# Side-chain replacements in an antibody Fv against an Aliidiomarina N-acetyltransferase

The starting design is an antibody Fv that sits with both chains against an N-acetyltransferase from Aliidiomarina, the heavy chain mostly on strands and the light chain mostly on helices. All structures and binding outcomes here are computed, not measured.

Target: MPVHFRSLTCHDIDALIAIENACFVTDHLGRRSFRRLLQSPSAHLVGLQHQKTHALCAYALMLTRRNSAWWRLYSLAVDPKQQGQGLARILLQHCLQQAQKAAAQGMRLEVNVSNHSALALYYSCGFEVVDLLPQYYSDGADGFRMQLSFHP

Starting design: VH: QVQLVQSGAEVKKPGASVKVSCKASGYTSGFLLISWVRQAPGQGIEWMGWILLPTGIANYAQKVQGRVTMTTDRSTSTAYMDLRSLRSDDTAVYYCARFLYFSSSRSSYPDGESVWGQGTTVTVSS VL: DVVMTQSPLSLPVTLGQPASISCRSSQSVLAFMGNDRLNWFQQRPGQSPRRLIYKASNQDSGVPDRFSGSGSGTDFTLKISRVEAEDVGFYYCMQYLVFPFTFGGGTKVEIK

This is the structural model for those sequences.
Amino acid sequence: MPVHFRSLTCHDIDALIAIENACFVTDHLGRRSFRRLLQSPSAHLVGLQHQKTHALCAYALMLTRRNSAWWRLYSLAVDPKQQGQGLARILLQHCLQQAQKAAAQGMRLEVNVSNHSALALYYSCGFEVVDLLPQYYSDGADGFRMQLSFHP
Amino acid sequence: QVQLVQSGAEVKKPGASVKVSCKASGYTSGFLLISWVRQAPGQGIEWMGWILLPTGIANYAQKVQGRVTMTTDRSTSTAYMDLRSLRSDDTAVYYCARFLYFSSSRSSYPDGESVWGQGTTVTVSS
Amino acid sequence: DVVMTQSPLSLPVTLGQPASISCRSSQSVLAFMGNDRLNWFQQRPGQSPRRLIYKASNQDSGVPDRFSGSGSGTDFTLKISRVEAEDVGFYYCMQYLVFPFTFGGGTKVEIK
Repeated sequence: MPVHFRSLTCHDIDALIAIENACFVTDHLGRRSFRRLLQSPSAHLVGLQHQKTHALCAYALMLTRRNSAWWRLYSLAVDPKQQGQGLARILLQHCLQQAQKAAAQGMRLEVNVSNHSALALYYSCGFEVVDLLPQYYSDGADGFRMQLSFHP
Repeated sequence: QVQLVQSGAEVKKPGASVKVSCKASGYTSGFLLISWVRQAPGQGIEWMGWILLPTGIANYAQKVQGRVTMTTDRSTSTAYMDLRSLRSDDTAVYYCARFLYFSSSRSSYPDGESVWGQGTTVTVSS
Repeated sequence: DVVMTQSPLSLPVTLGQPASISCRSSQSVLAFMGNDRLNWFQQRPGQSPRRLIYKASNQDSGVPDRFSGSGSGTDFTLKISRVEAEDVGFYYCMQYLVFPFTFGGGTKVEIK
């Protein structure tokens, strides 16, 4: 499937909302949040765009802080209609390479302990579980904190 | 130091069920990822799945997924493996073990040594 | 499933001599960014397995220096520089990158 990476802008908000609504029942980002993030120097929104149709197939949101060398993968979502084609892995690998090129120490994320497919994806990319976060999600579900250090 | 202590040997007939316990102690992190494996006489080692203390979230190997249930008891820090519809080829030593590495946020060094329970022999015979 | 193939299946060795055990995986066990997720275990007669090597080449705590692991991707080797009587038993490799985790068939080390 021919796709390319691109940085996202405020023109992509409708597409981002569509992916959010299709992927998440709770805890999804809204229009106001995406507008703020797209203007923030501490937020990096990267998309996978279909080369022929120009449709946004997937996106990732990474957060940075001035006083930390760690990037945080806050969100990674694939349009359900495009799932099963390895797009999440492709996008995640790109995000890891971007953080590495920016001289980050590594990447951190949180994931629902019952999300077996995301756990398998992150684990196969080199992430390891470093903490259990009780009742981390708004529905009371537990989370894992995972991290990948570029210099072990 | 983490310790895993398993329940005693079991002799069962085909068609019965067996429930093996694994009591964990000595861990300081708030959680412990426990794998269940088995080793039939003269055979290699087969991974059956894992369960997370204290949550009870489990992941099963596909080969056993229809007949196995893993549970926990949070108050006793005990994991259980229940294998149903026993067959003679289920005769094995069953181990609970911790051998997955979890590092601290600063280091890739493994968090502690691997730990195996003493094993529970399950014999299935007519 | 990732198939782990060990050779030899049986390894008779003279005390004080080196021993070498090979393990091959049907696909790479190297994480995209990280280490090879391959363990070596020792199982002495009548005992539970114990880990000798993690991440292909890292010696576990309390393991004698005569044990070393090497290799990457799909080909791995466990070496015992000088075999001692207490080294008799079975040795297993295990990949822990892709679920389900899988073990090699084992190698029996015995003294001639």

Numbering is sequential along each chain, and binder residues are marked heavy or light. Heavy Phe31 lies across the target's Val129, Asp131 and Leu132, while heavy CDR-H2 reaches Val113 and Phe144. Light Phe32 and Met33 cover a patch around the target's Leu96, light CDR-L3 meets Ala120, Tyr123 and Ser124, and light Arg37 and Lys55 form salt bridges with Glu128.

## Lysine in place of light Leu97

Lysine in place of light Leu97, in CDR-L3, is predicted to destabilize the complex severely. The leucine rests against the target's helical Ser124. The variant has no reliable pose, so the lysine's contacts are unknown, though partly burying a charge would plausibly be costly. The start remains the working design.

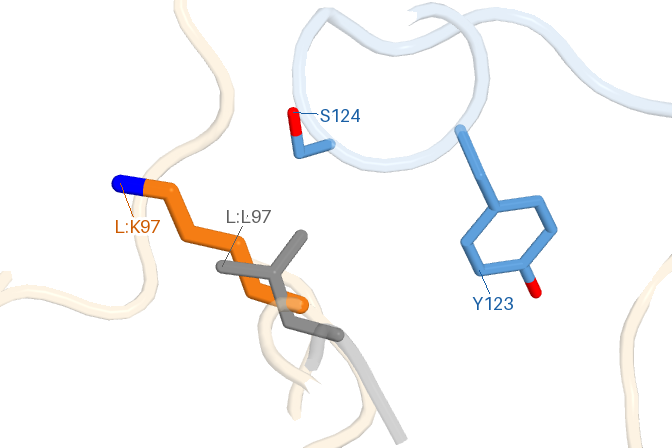
Lysine in place of light Leu97 near the target's Tyr123 and Ser124, with the old side chain gray, the new one orange and target residues blue. These views use one predicted model apiece and draw its polar contacts as dashes; the text goes by what most predictions agree on, which may be fewer bonds.

## Glycine in place of heavy Arg106, isoleucine in place of light Asn35

With glycine in place of heavy Arg106 (CDR-H3) and isoleucine in place of light Asn35 (CDR-L1), predicted affinity rises. Neither old residue holds a steady contact. The glycine only grazes the target's Val130 and Gln147, while the isoleucine settles against Pro152, a natural nonpolar partner. Light Phe32 also shifts from Gln93 toward Leu148. Neither replacement can take the credit alone, and both enter the working design.

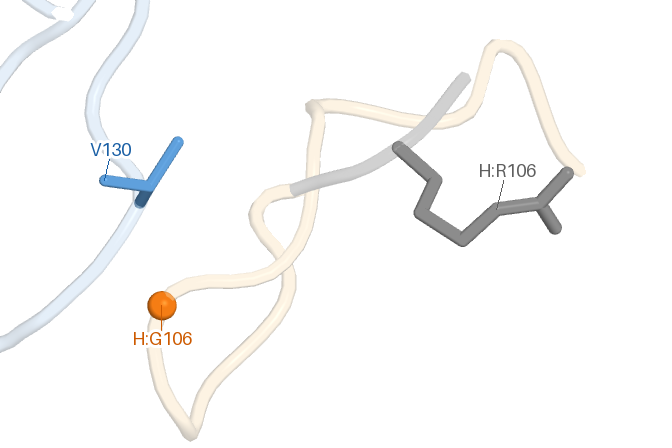
Glycine in place of heavy Arg106 near the target's Val130, with the old binder laid onto the new pose.

## Valine in place of light Tyr96

Predicted affinity falls sharply with valine in place of light Tyr96, in CDR-L3. The tyrosine's backbone hydrogen-bonds to the target's Tyr123, whereas valine makes no lasting contact, and light Arg37 loses its own bond to the Tyr123 backbone. The aromatic ring may hold this loop in position, so to speak propping up its own backbone bond. Tyrosine stays.

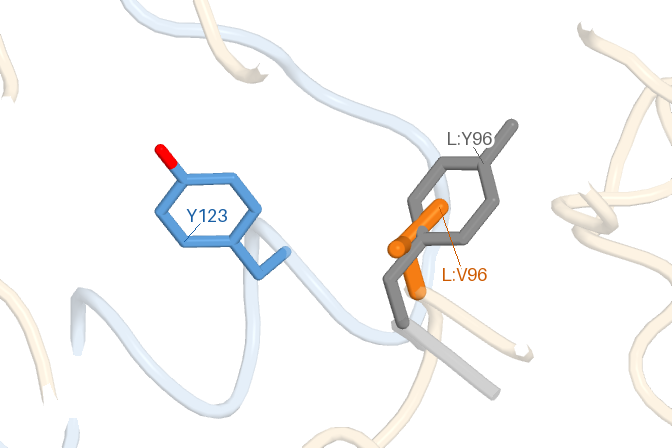
Valine in place of light Tyr96, beside the target's Tyr123.

## Valines in place of heavy Ile57 and Ser103

Valines in place of heavy Ile57 (CDR-H2) and heavy Ser103 (CDR-H3) are together predicted to stabilize the complex. Heavy Val57 meets the target's Val113 as isoleucine does, and heavy Val103, like the serine, only brushes the strand around Val129. Elsewhere, heavy Phe31 gains contact with Val129 and heavy Leu52 leaves Leu132. These small shifts offer no clear explanation. Both valines are carried forward.

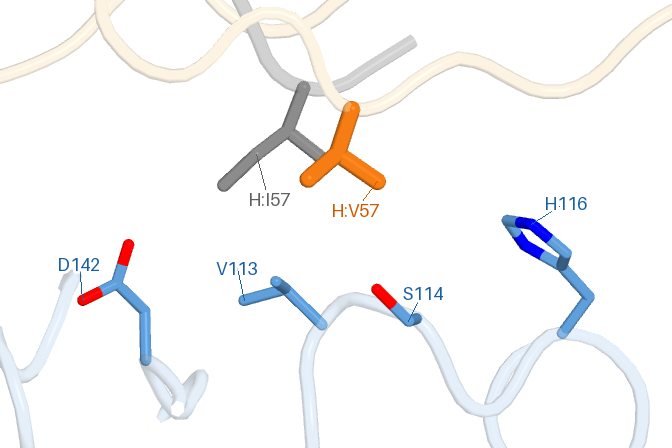
Valine in place of heavy Ile57, with the target's Val113, Ser114, His116 and Asp142.

## Glycine in place of heavy Thr55

Glycine in place of heavy Thr55 raises predicted affinity. The threonine skims the target's Leu132 and Asp142, and the glycine has no steady partner, so contacts do not account for the gain. Glycine's backbone freedom may ease the CDR-H2 turn. It joins the working design.

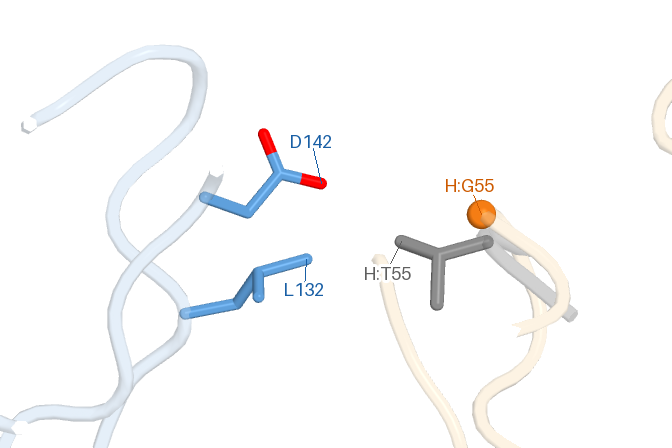
Glycine in place of heavy Thr55, near the target's Leu132 and Asp142.

## Phenylalanine in place of heavy Leu52, arginine in place of light Tyr96

Combining phenylalanine in place of heavy Leu52 (CDR-H2) with arginine in place of light Tyr96 is predicted to destabilize the complex greatly. The phenylalanine keeps leucine's contacts with the target's Val113 and Phe144 and adds Leu132. The arginine hydrogen-bonds to Tyr123 and pairs with Glu128, but the tyrosine's backbone bond disappears, as does that between light Phe32 and the target's Cys125. The earlier valine result makes losing light Tyr96 a suspect, without proving it. Neither replacement is kept.

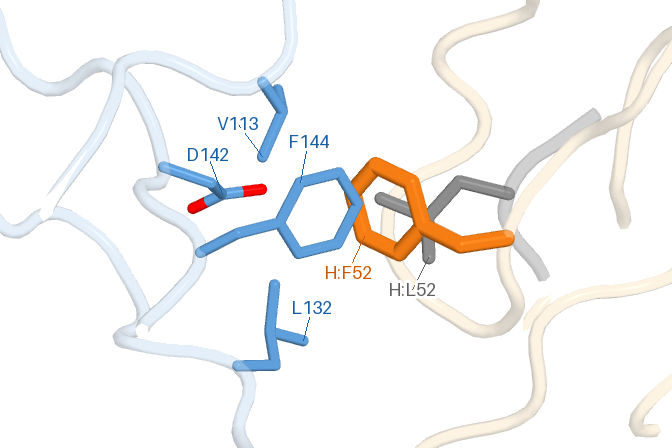
Phenylalanine in place of heavy Leu52, among the target's Val113, Leu132, Asp142 and Phe144.

## Asparagine in place of light Met33

Asparagine in place of light Met33, in CDR-L1, is predicted to stabilize the complex. Methionine lies against the target's Leu148 and Phe150. Asparagine keeps Leu148, reaches Pro152 and hydrogen-bonds to the backbone of Ser149, while light Phe32 picks up Phe150. A short amide probably suits the available strand backbone while leaving the nonpolar surface to its neighbor. This becomes the working design.

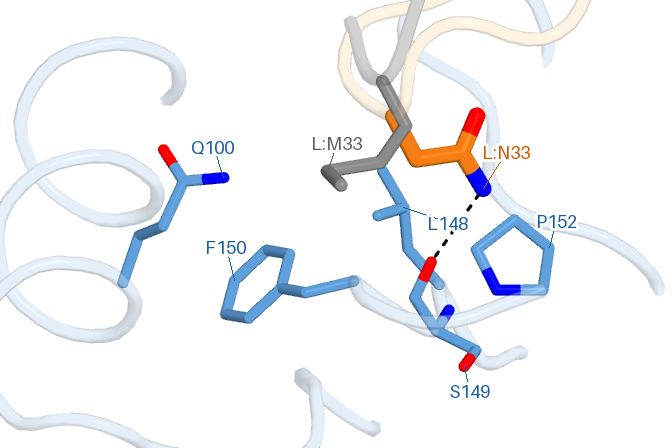
Asparagine in place of light Met33, with the target's Leu148, Ser149, Phe150 and Pro152.

## Glutamine in place of heavy Pro110

Predicted affinity holds about level with glutamine in place of heavy Pro110. This CDR-H3 proline has only a glancing contact with the target's Glu128, and glutamine finds no regular partner, so little seems at stake. Proline is retained.

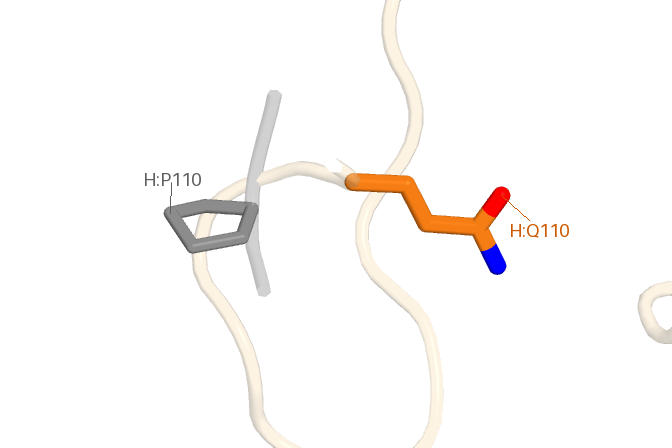
Glutamine in place of heavy Pro110, with the old binder laid onto the new pose and no target residue close enough to draw.

## Alanine in place of heavy Ser104

Alanine in place of heavy Ser104, also in CDR-H3, leaves predicted affinity essentially unchanged. Both residues just brush the target's Val130, suggesting that the hydroxyl contributes little. The working design keeps serine.

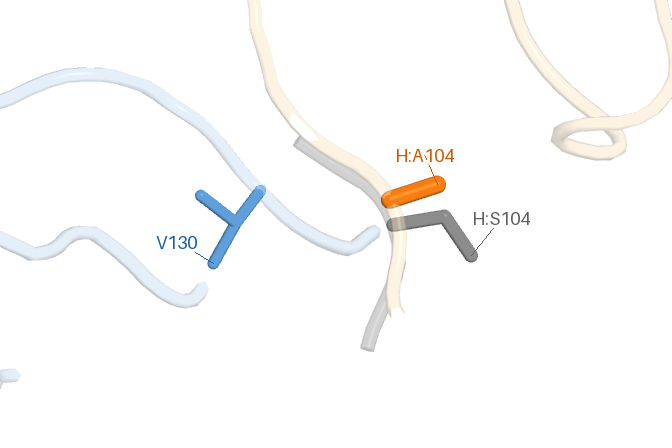
Alanine in place of heavy Ser104, next to the target's Val130.

## Isoleucine in place of light Phe32

With isoleucine in place of light Phe32, in CDR-L1, predicted affinity falls. The ring spans the target's helical Leu96, Gln97 and Gln100 and extends to Leu148 and Phe150. Isoleucine touches Gln93, Leu96 and Cys125, and loses the backbone bond to Cys125. It appears too short to bridge the patch, and phenylalanine stays.

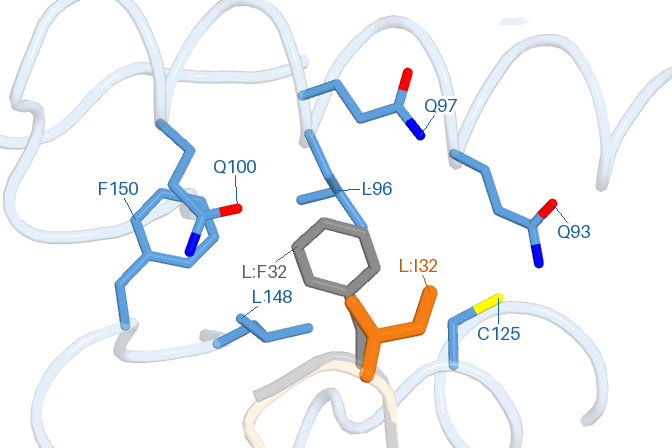
Isoleucine in place of light Phe32, with the target's Gln93, Leu96, Cys125, Leu148 and Phe150.

## Lysine in place of heavy Leu52, tyrosine in place of heavy Phe102

Lysine in place of heavy Leu52 plus tyrosine in place of heavy Phe102 (CDR-H3) brings a steep fall in predicted affinity. The lysine keeps the target's Phe144, adds Leu132 and forms a salt bridge with Asp142, but gives up Val113. The tyrosine only grazes Val129, where phenylalanine packs. Heavy Leu100 and light Tyr96 also lose their hold on the target's Tyr123. Added polarity may disturb these nonpolar contacts, though the blame cannot be divided. Both replacements are dropped.

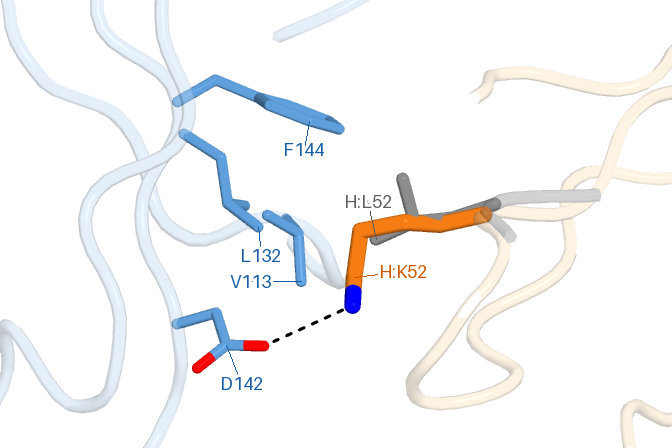
Lysine in place of heavy Leu52, among the target's Val113, Leu132, Asp142 and Phe144.

## Glycine in place of heavy Ser104

Glycine in place of heavy Ser104 makes no real difference to predicted affinity. The faint contact with the target's Val130 vanishes, which suggests, as alanine does, that this side chain matters little. Serine remains.

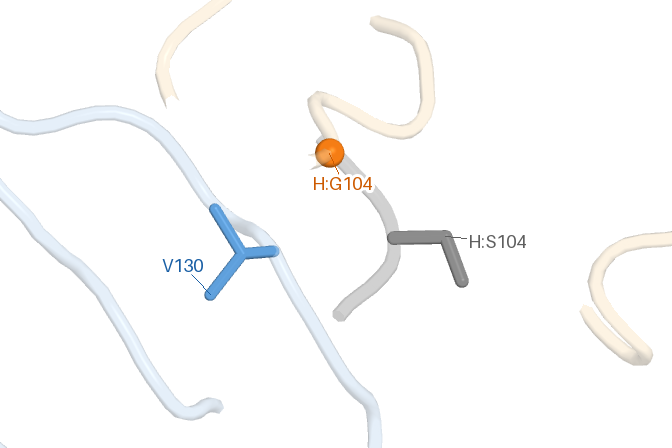
Glycine in place of heavy Ser104, near the target's Val130.

## Methionine in place of heavy Val57

Methionine in place of heavy Val57 is predicted to leave the complex about as stable as before. The longer side chain keeps the target's Val113 and extends to Ser114 and His116, but covering these polar residues apparently adds little. Valine is kept.

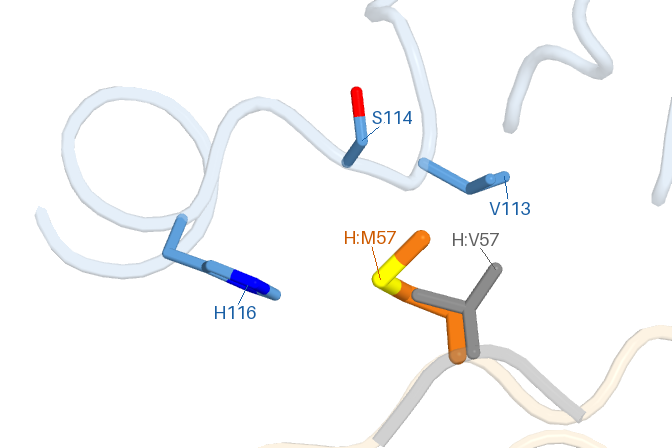
Methionine in place of heavy Val57, with the target's Val113, Ser114 and His116.

## Alanine in place of heavy Pro110, valine in place of light Phe32

Predicted affinity falls with alanine in place of heavy Pro110 and valine in place of light Phe32. The alanine loses proline's slight contact with the target's Glu128. The valine touches Cys125 and retains the backbone bond there, but abandons the ring's broad patch, which seems the likelier cost. Neither is carried forward.

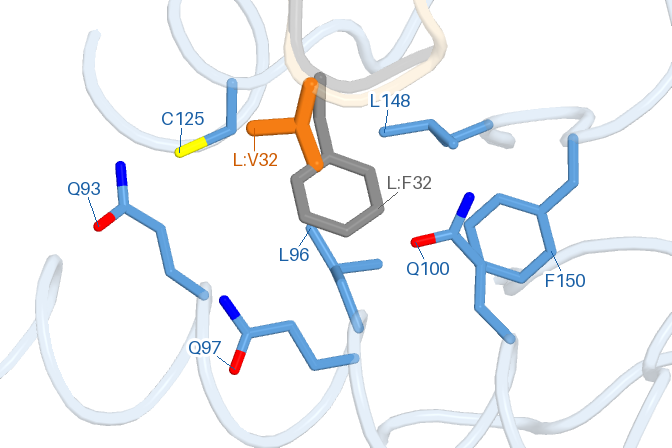
Valine in place of light Phe32, in the variant with heavy Ala110, near the target's Leu96, Cys125 and Leu148.

## Valine alone in place of light Phe32

On its own, valine in place of light Phe32 is predicted to destabilize the complex, so it suffices to explain the preceding result. It touches the target's Leu96 and Cys125 but misses Gln97, Gln100, Leu148 and Phe150. Since the Cys125 backbone bond survives, lost side-chain coverage is the probable cause. The working design stands.

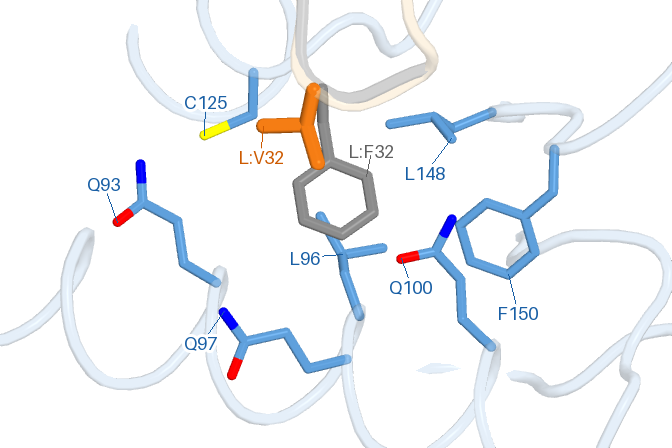
Valine alone in place of light Phe32, with the target's Leu96, Gln97, Gln100, Cys125, Leu148 and Phe150.

## Tyrosine in place of light Phe32

Tyrosine in place of light Phe32 leaves predicted affinity much the same. It preserves most of the ring's packing and the backbone bond to the target's Cys125, and adds hydrogen bonds to Gln100 and the Gln97 backbone. These may merely repay the cost of taking the hydroxyl out of water. Phenylalanine is retained.

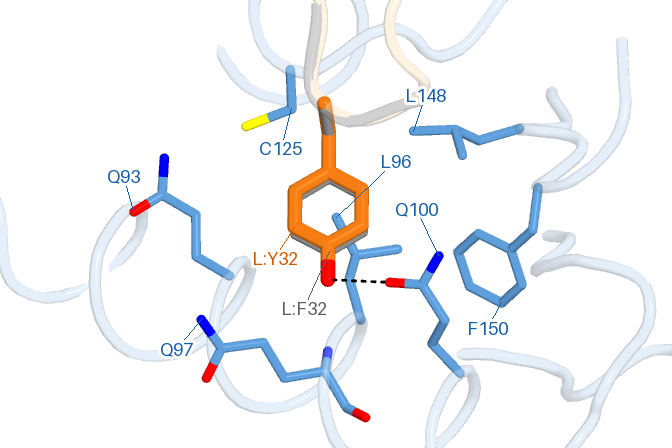
Tyrosine in place of light Phe32, with the target's Leu96, Gln97, Gln100, Leu148 and Phe150.

## The resulting design

The best design overall is the variant that introduces light Asn33. It also carries light Ile35 and heavy Gly55, Val57, Val103 and Gly106. Its predicted affinity is far above the start's, and its interface is modelled with confidence.

Final design: VH: QVQLVQSGAEVKKPGASVKVSCKASGYTSGFLLISWVRQAPGQGIEWMGWILLPGGVANYAQKVQGRVTMTTDRSTSTAYMDLRSLRSDDTAVYYCARFLYFVSSGSSYPDGESVWGQGTTVTVSS VL: DVVMTQSPLSLPVTLGQPASISCRSSQSVLAFNGIDRLNWFQQRPGQSPRRLIYKASNQDSGVPDRFSGSGSGTDFTLKISRVEAEDVGFYYCMQYLVFPFTFGGGTKVEIK

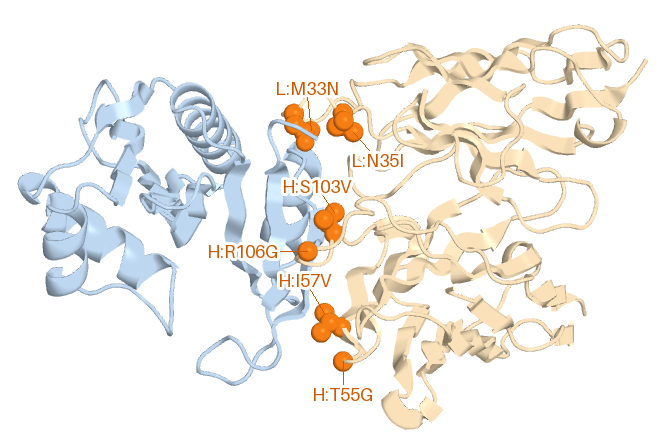
The whole final complex, with the target pale blue, the binder pale orange and side chains that differ from the start as orange spheres.

## What this target wants

The predictions favor an aromatic ring at light 32, spanning the target's Leu96 to Phe150, and a short amide at light 33 for the Ser149 backbone. Light Ile35 against Pro152 fits too, though it is never tested alone. Around the target's Tyr123 and Ser124, they favor keeping light Tyr96 and Leu97, alongside light Arg37's backbone-directed hydrogen bonds and the packing of light Phe99 and Phe101.

On the heavy chain, the favored design has nonpolar Phe31, Leu52, Val57 and Phe102 over the target's Val113, Val129, Leu132 and Phe144, with glycine at heavy 55. Heavy 104 and 110 appear tolerant.

The predictions argue against branched aliphatic residues at light 32, valine at light 96 and lysine at light 97. New salt bridges are no guarantee either: both variants that add one while changing a second residue have much lower predicted affinity.